User: The target is a STAS/SEC14 domain-containing protein from Actinomycetes.

Target sequence: MIEVVSTPDGLVSVWASGKVEKHEWEQVTDSVNGAMSQHGQVSLYADLSDLESMSPGAILEDVRFSLKSLTDLNRLGRVAVVTDSTLTEKATAASSRVFSDLDAKVFGQDEAAEARRWVQLERTEGL

Starting binder: NDEDEDEEIDRIAERLLSLMKELSPEEYLEVLIEILERFLSRRGDGEEVRSFFDNGEPSSRTTRRIKFFLYRNFFLYEIFHR

Model: All the structures and binding effects discussed here come from computation, not measurement.

User: What does F75R/R82Q do to the binder?

Model: It ranks lower, so the start remains the template, the design to beat. Binder Phe75 rests against the target's Leu48 and Leu87, while arginine instead hydrogen-bonds to target Thr83, probably a poor trade in oily surroundings. Replacing binder Arg82 also removes a hydrogen bond to the target's Leu51 backbone and a salt bridge to its Asp84.

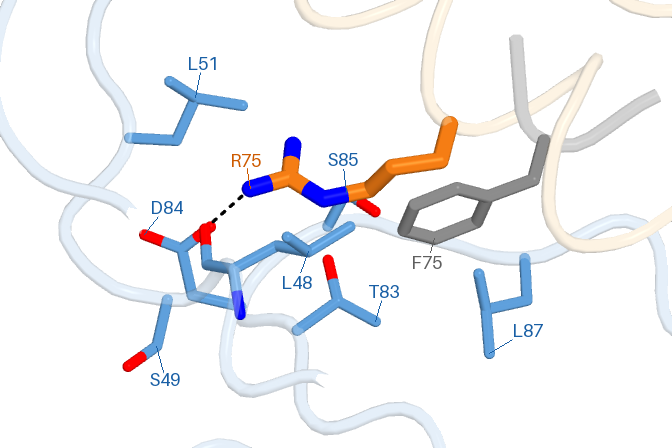
F75R near target Leu48, Thr83 and Leu87, with the old side chain gray, the new one orange and target residues blue. In every panel, a dashed line is a polar contact in that particular model; the description keeps to bonds found in a majority of the models.

User: And Y71N/R82Q?

Model: This pair is predicted to be harmless, and the template stays. Binder Tyr71 lies against target Ala91, Ser95, Leu102 and Val106, whereas the smaller asparagine meets Phe99. Gln82 again only grazes target Glu52. Since R82Q is tolerated here, F75R is the likelier cause of the previous drop.

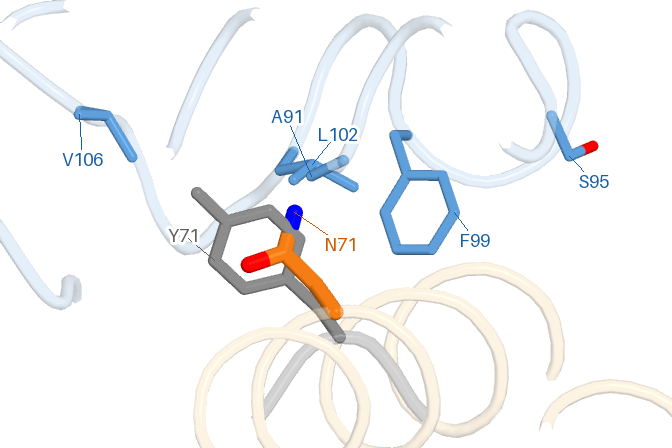
Y71N among target Ala91, Ser95, Phe99, Leu102 and Val106.

User: How does E5D/K67L fare?

Model: It ranks about level and is not kept. In the binder's first helix, Glu5 hardly reaches target Thr71, and aspartate finds no lasting partner. Binder Lys67 gives up the target's Ser100 backbone and Leu102, while leucine settles against Val98 and Phe99, perhaps an even exchange.

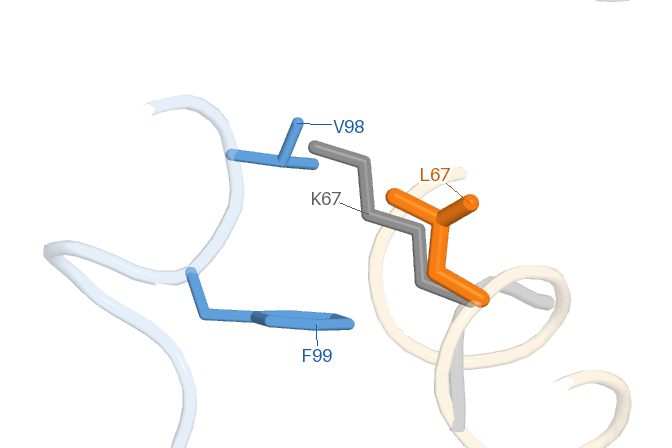
K67L beside target Val98 and Phe99, with the old binder overlaid on the new pose.

User: What about R61K alone?

Model: Predicted affinity is essentially unchanged, as is the template. Binder Arg61 has no stable target contact in this design, and lysine keeps the charge while just brushing target Asn74.

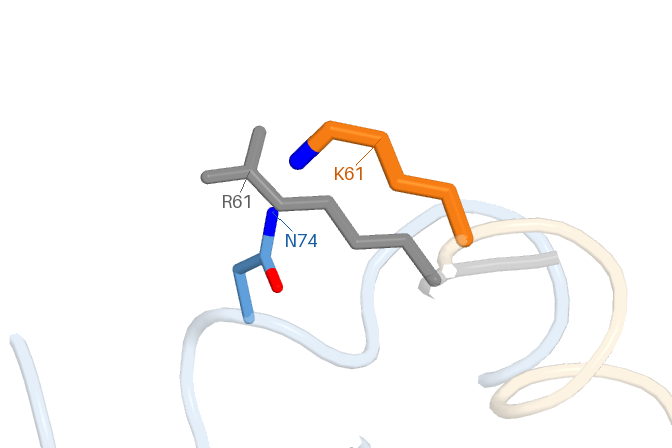
R61K near target Asn74, with the old binder overlaid on the new pose.

User: What happens with R65L/L76W?

Model: The pair is predicted to bind much more weakly and is dropped. Binder Leu65 keeps target Leu73 and adds Leu70. Binder Leu76 fits against target Met54, Asp62 and Val63; tryptophan reaches Trp25 and hydrogen-bonds to Asp62 but loses Val63. Nearby, binder Leu16 parts from target Val63, and binder Ile79 from Met54. The large ring may wedge the surfaces apart, though its effect is not isolated.

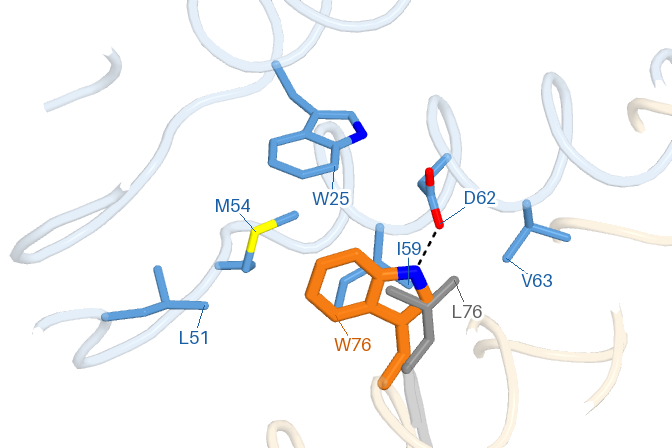
L76W among target Trp25, Met54, Asp62 and Val63.

User: Does F52V/Y71N change anything?

Model: It ranks about the same, so the template holds. Binder position 52, in the third helix, has no regular target contact with either side chain. Asn71 again swaps the tyrosine's partners for target Phe99, suggesting that this template can do without the ring.

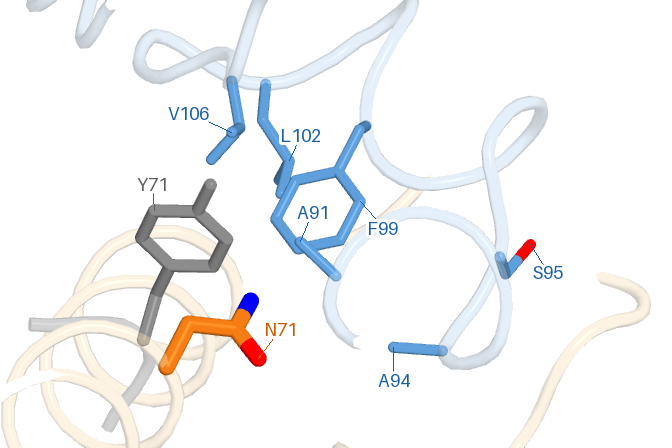
Y71N near target Ala91, Phe99, Leu102 and Val106.

User: How about R65F/E78D?

Model: It is expected to enhance affinity and becomes the template. In the fourth helix, binder Arg65 touches target Leu73, while phenylalanine covers Ser69 and Leu70 too. Binder Asp78 preserves the glutamate's contact with target Leu87 and salt bridge to Lys90. Better burial of the leucines is a plausible explanation, but the mutations are not tested separately.

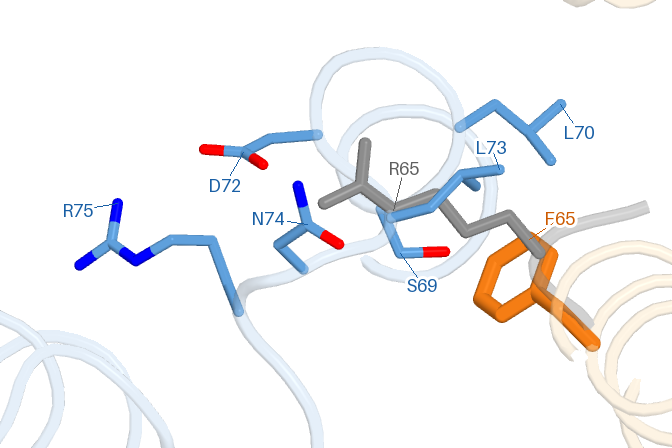
R65F beside target Ser69, Leu70 and Leu73.

User: What comes of R11E/D45I?

Model: This ranks higher, and both mutations join the template. Binder position 11, in the first helix, stays clear of the target. Binder Asp45, in a loop, skims target Leu73, and isoleucine has no firm partner here. Binder Tyr71 gains target Val81, but the mutated residues' own contacts don't explain the improvement.

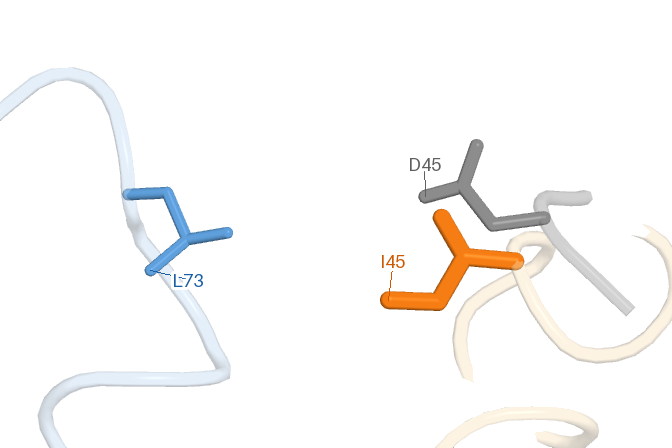
D45I near target Leu73.

User: And R61K/N73M?

Model: By the model, it is less likely to bind, so it is set aside. In the current template, binder Arg61 hydrogen-bonds to the backbone of target Leu73 and Leu76, and lysine does too. Binder Met73 leans on target Val63, which asparagine scarcely reaches. Elsewhere, binder Glu26 and Leu29 lose target Ala94, and Leu29 also loses Phe99. R61K's earlier neutrality points tentatively to the methionine, although the template has since changed.

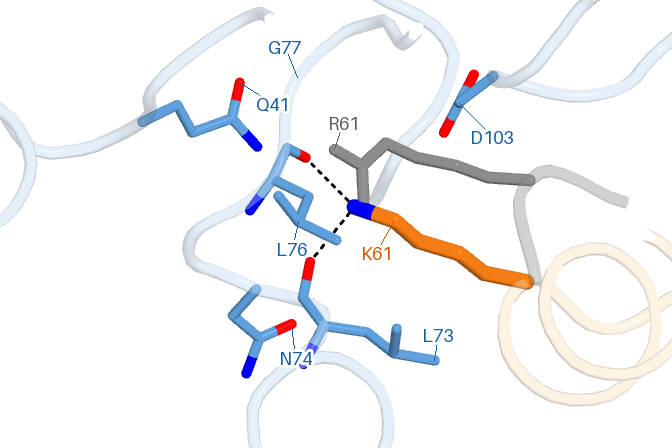
R61K near target Leu73, Asn74 and Leu76.

User: What does R15E do?

Model: It is predicted to be harmless and is not adopted. Neither arginine nor glutamate at this first-helix position engages the target, which probably explains why reversing the charge matters so little.

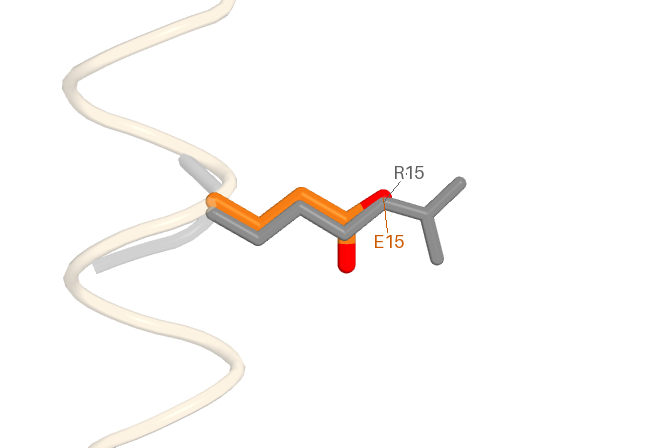
R15E, with no target residue close enough to show.

User: How does F65W/R82F turn out?

Model: It ranks far lower, leaving the template in place. Binder Phe65 now sits against target Leu73, Leu76 and Val79, and tryptophan loses Val79. Phenylalanine at binder position 82 cannot make arginine's hydrogen bond to the target's Leu51 backbone. Glutamine's loss of that bond was tolerated earlier, so awkward bulk at either position seems a likelier cause.

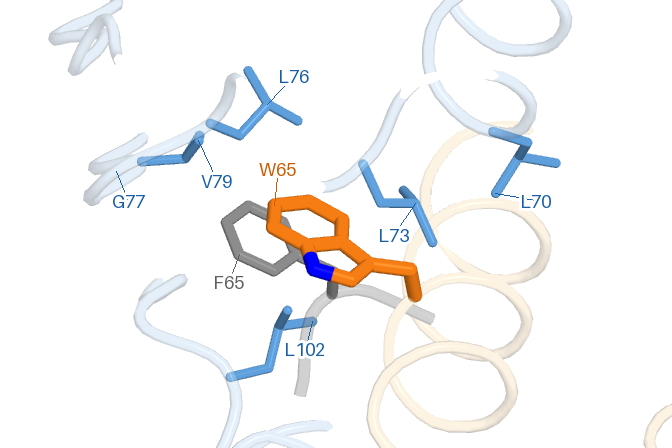
F65W among target Leu73, Leu76 and Val79.

User: What about K67Y/F74L?

Model: The pair is expected to reduce affinity and is discarded. Binder Lys67 hydrogen-bonds to the target's Asp101 backbone and touches Leu102; tyrosine moves to Val98 and Phe99. Binder Phe74 spans target Leu87, Lys90, Ala91 and Ala94, while leucine holds none of them. Because K67L made a similar move in a neutral pair, the missing Phe74 ring is the stronger suspect.

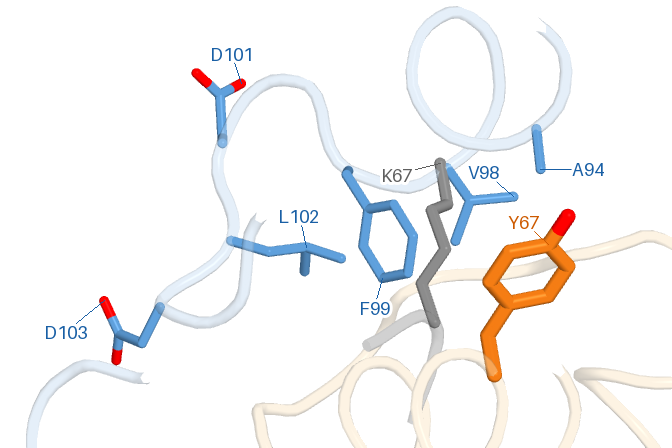
K67Y near target Val98, Phe99, Asp101 and Leu102.

User: And L40V/Y71R?

Model: It is predicted to bind more weakly, so the template stands. Binder Leu40's faint contact with target Leu70 disappears. Binder Tyr71 is by now nestled among target residues including Val81, Leu87, Ala91 and Phe99, hydrogen-bonding to Thr83 and Thr88. Arginine abandons these for a salt bridge with Asp101. Asparagine was tolerated earlier, so the cost may reflect the added charge, this template's closer fit around tyrosine, or L40V.

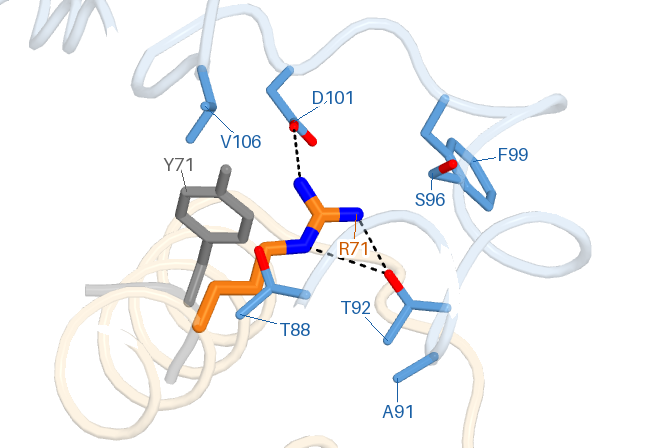
Y71R near target Thr88, Ala91, Phe99 and Asp101.

User: What is the effect of L76P/F80L?

Model: It is predicted to be harmful and is not carried forward. Binder Leu76 contacts target Met54, Ile59 and Asp62, but proline keeps only Ile59 and may distort the helix. Binder position 80 touches target Ile59 with either side chain, making proline the more probable cause.

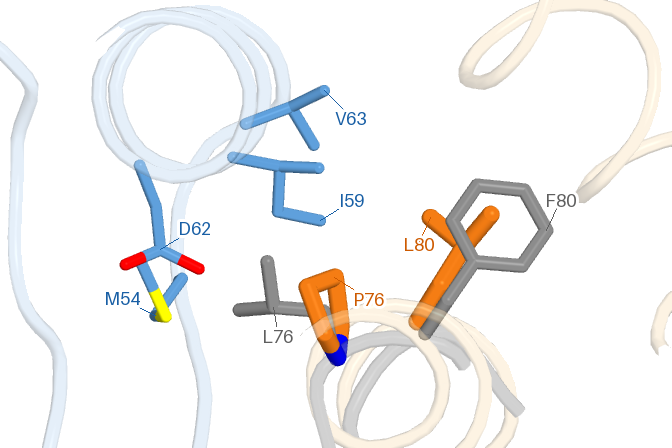
L76P and F80L beside target Met54, Ile59, Asp62 and Val63.

User: Does F39Y matter?

Model: Its rank hardly moves, and the template keeps Phe39. Both rings, on the binder's second helix, lie against target Leu67 and Thr71. Tyrosine adds a hydrogen bond to the Leu67 backbone, which may merely replace one with water.

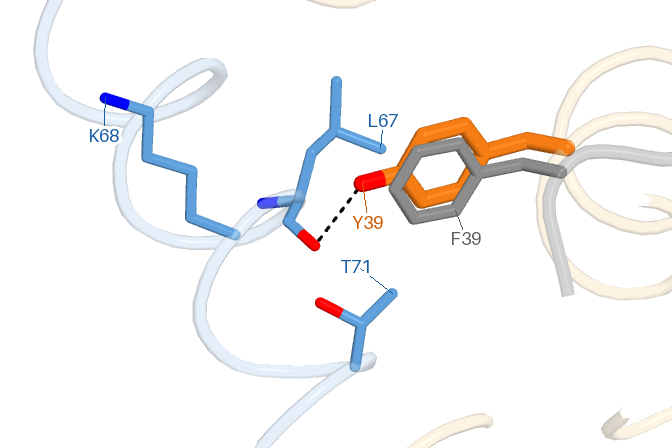
F39Y beside target Leu67, Lys68 and Thr71.

User: How does F65I/F68W compare?

Model: It is predicted to bind about as tightly, so nothing is adopted. Binder Ile65 keeps target Leu73 but trades Leu76 and Val79 for Leu127. Binder Trp68 retains phenylalanine's contacts with target Val79, Val81 and Ala104 and also reaches Leu127. Shrinking one hydrophobic side chain may offset enlarging its neighbor.

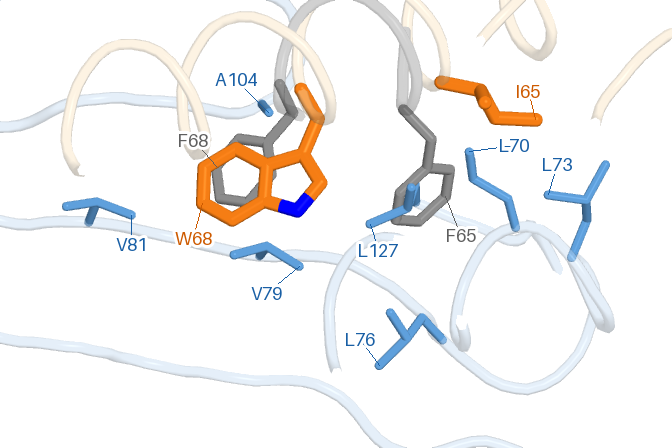
F65I and F68W among target Leu73, Val79, Val81, Ala104 and Leu127.

User: What about L36Y?

Model: It is predicted to bind more tightly and becomes the template. Binder Leu36, in the second helix, only just reaches target Leu67 and Leu70, while tyrosine rests against both. This lone mutation earns the credit, probably because the longer ring fills a gap over those leucines. Binder Phe68 also gains target Ala80 and Val106.

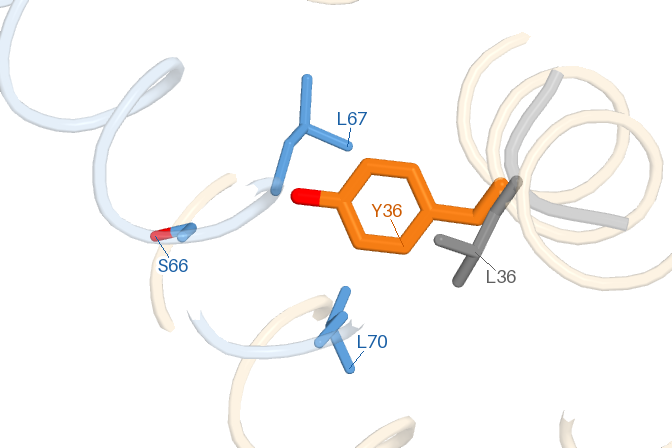
L36Y beside target Ser66, Leu67 and Leu70.

User: And R43F/R72L?

Model: The model makes it much less likely to bind, and it is rejected. Binder Phe43 sits more firmly against target Thr71 than arginine does. However, binder Arg72 forms a salt bridge with target Asp62 and touches Val81, and leucine does neither. Leaving that aspartate without its partner is a plausible cause, though R43F could contribute.

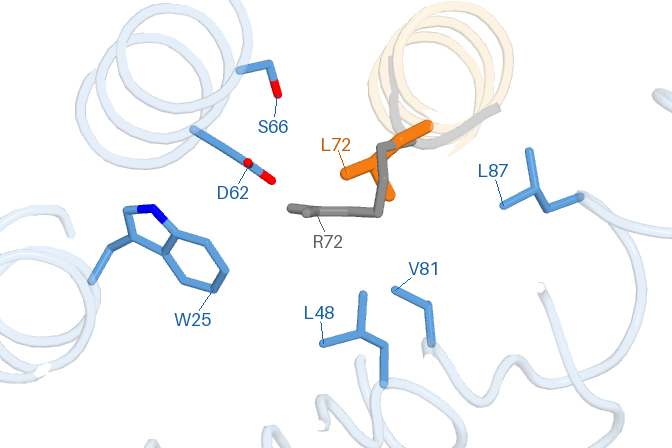
R72L near target Trp25, Asp62 and Val81.

User: Which design is best overall?

Model: The template carrying R11E/L36Y/D45I/R65F/E78D ranks far higher than the start, and its interface is predicted with confidence.

Final binder: NDEDEDEEIDEIAERLLSLMKELSPEEYLEVLIEIYERFLSRRGIGEEVRSFFDNGEPSSRTTRFIKFFLYRNFFLYDIFHR

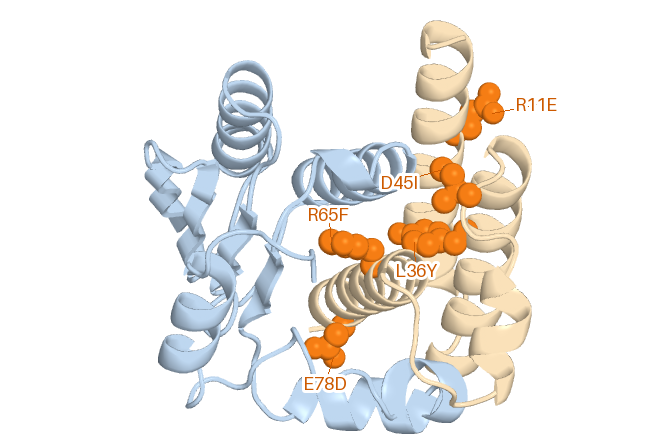
The final complex, with the target pale blue, the binder pale orange and side chains that differ from the start as orange spheres.

User: What does this target want from a binder?

Model: The predictions favor a largely hydrophobic fourth helix fitted closely to the target. Binder Phe65 and Phe68 cover the region around target Leu73, Val79 and Val81, although the isoleucine and tryptophan pair does about as well. Binder Phe74 and Phe75 flank target Leu87, and binder Leu76 fits against Met54 and Ile59. Binder Tyr71 is extensively buried in the final model, though asparagine serves in the starting design.

The other helices support this core. The clearest single lesson is that tyrosine is favored over leucine at binder position 36, facing target Leu67 and Leu70, while position 39 accepts either phenylalanine or tyrosine. Binder Ile9, Ala13 and Leu17 line the target helix from Ile59 to Lys68, though no trial tests them.

Charges appear best placed opposite a partner, especially binder Arg72 with target Asp62, along with an acid at binder position 78 for target Lys90. The predictions argue against arginine at binder positions 71 and 75, leucine at 72 or 74, tryptophan or proline at 76, and the pairs F65W/R82F and R61K/N73M. All these warnings come from paired mutations, so blame on any one residue remains an inference.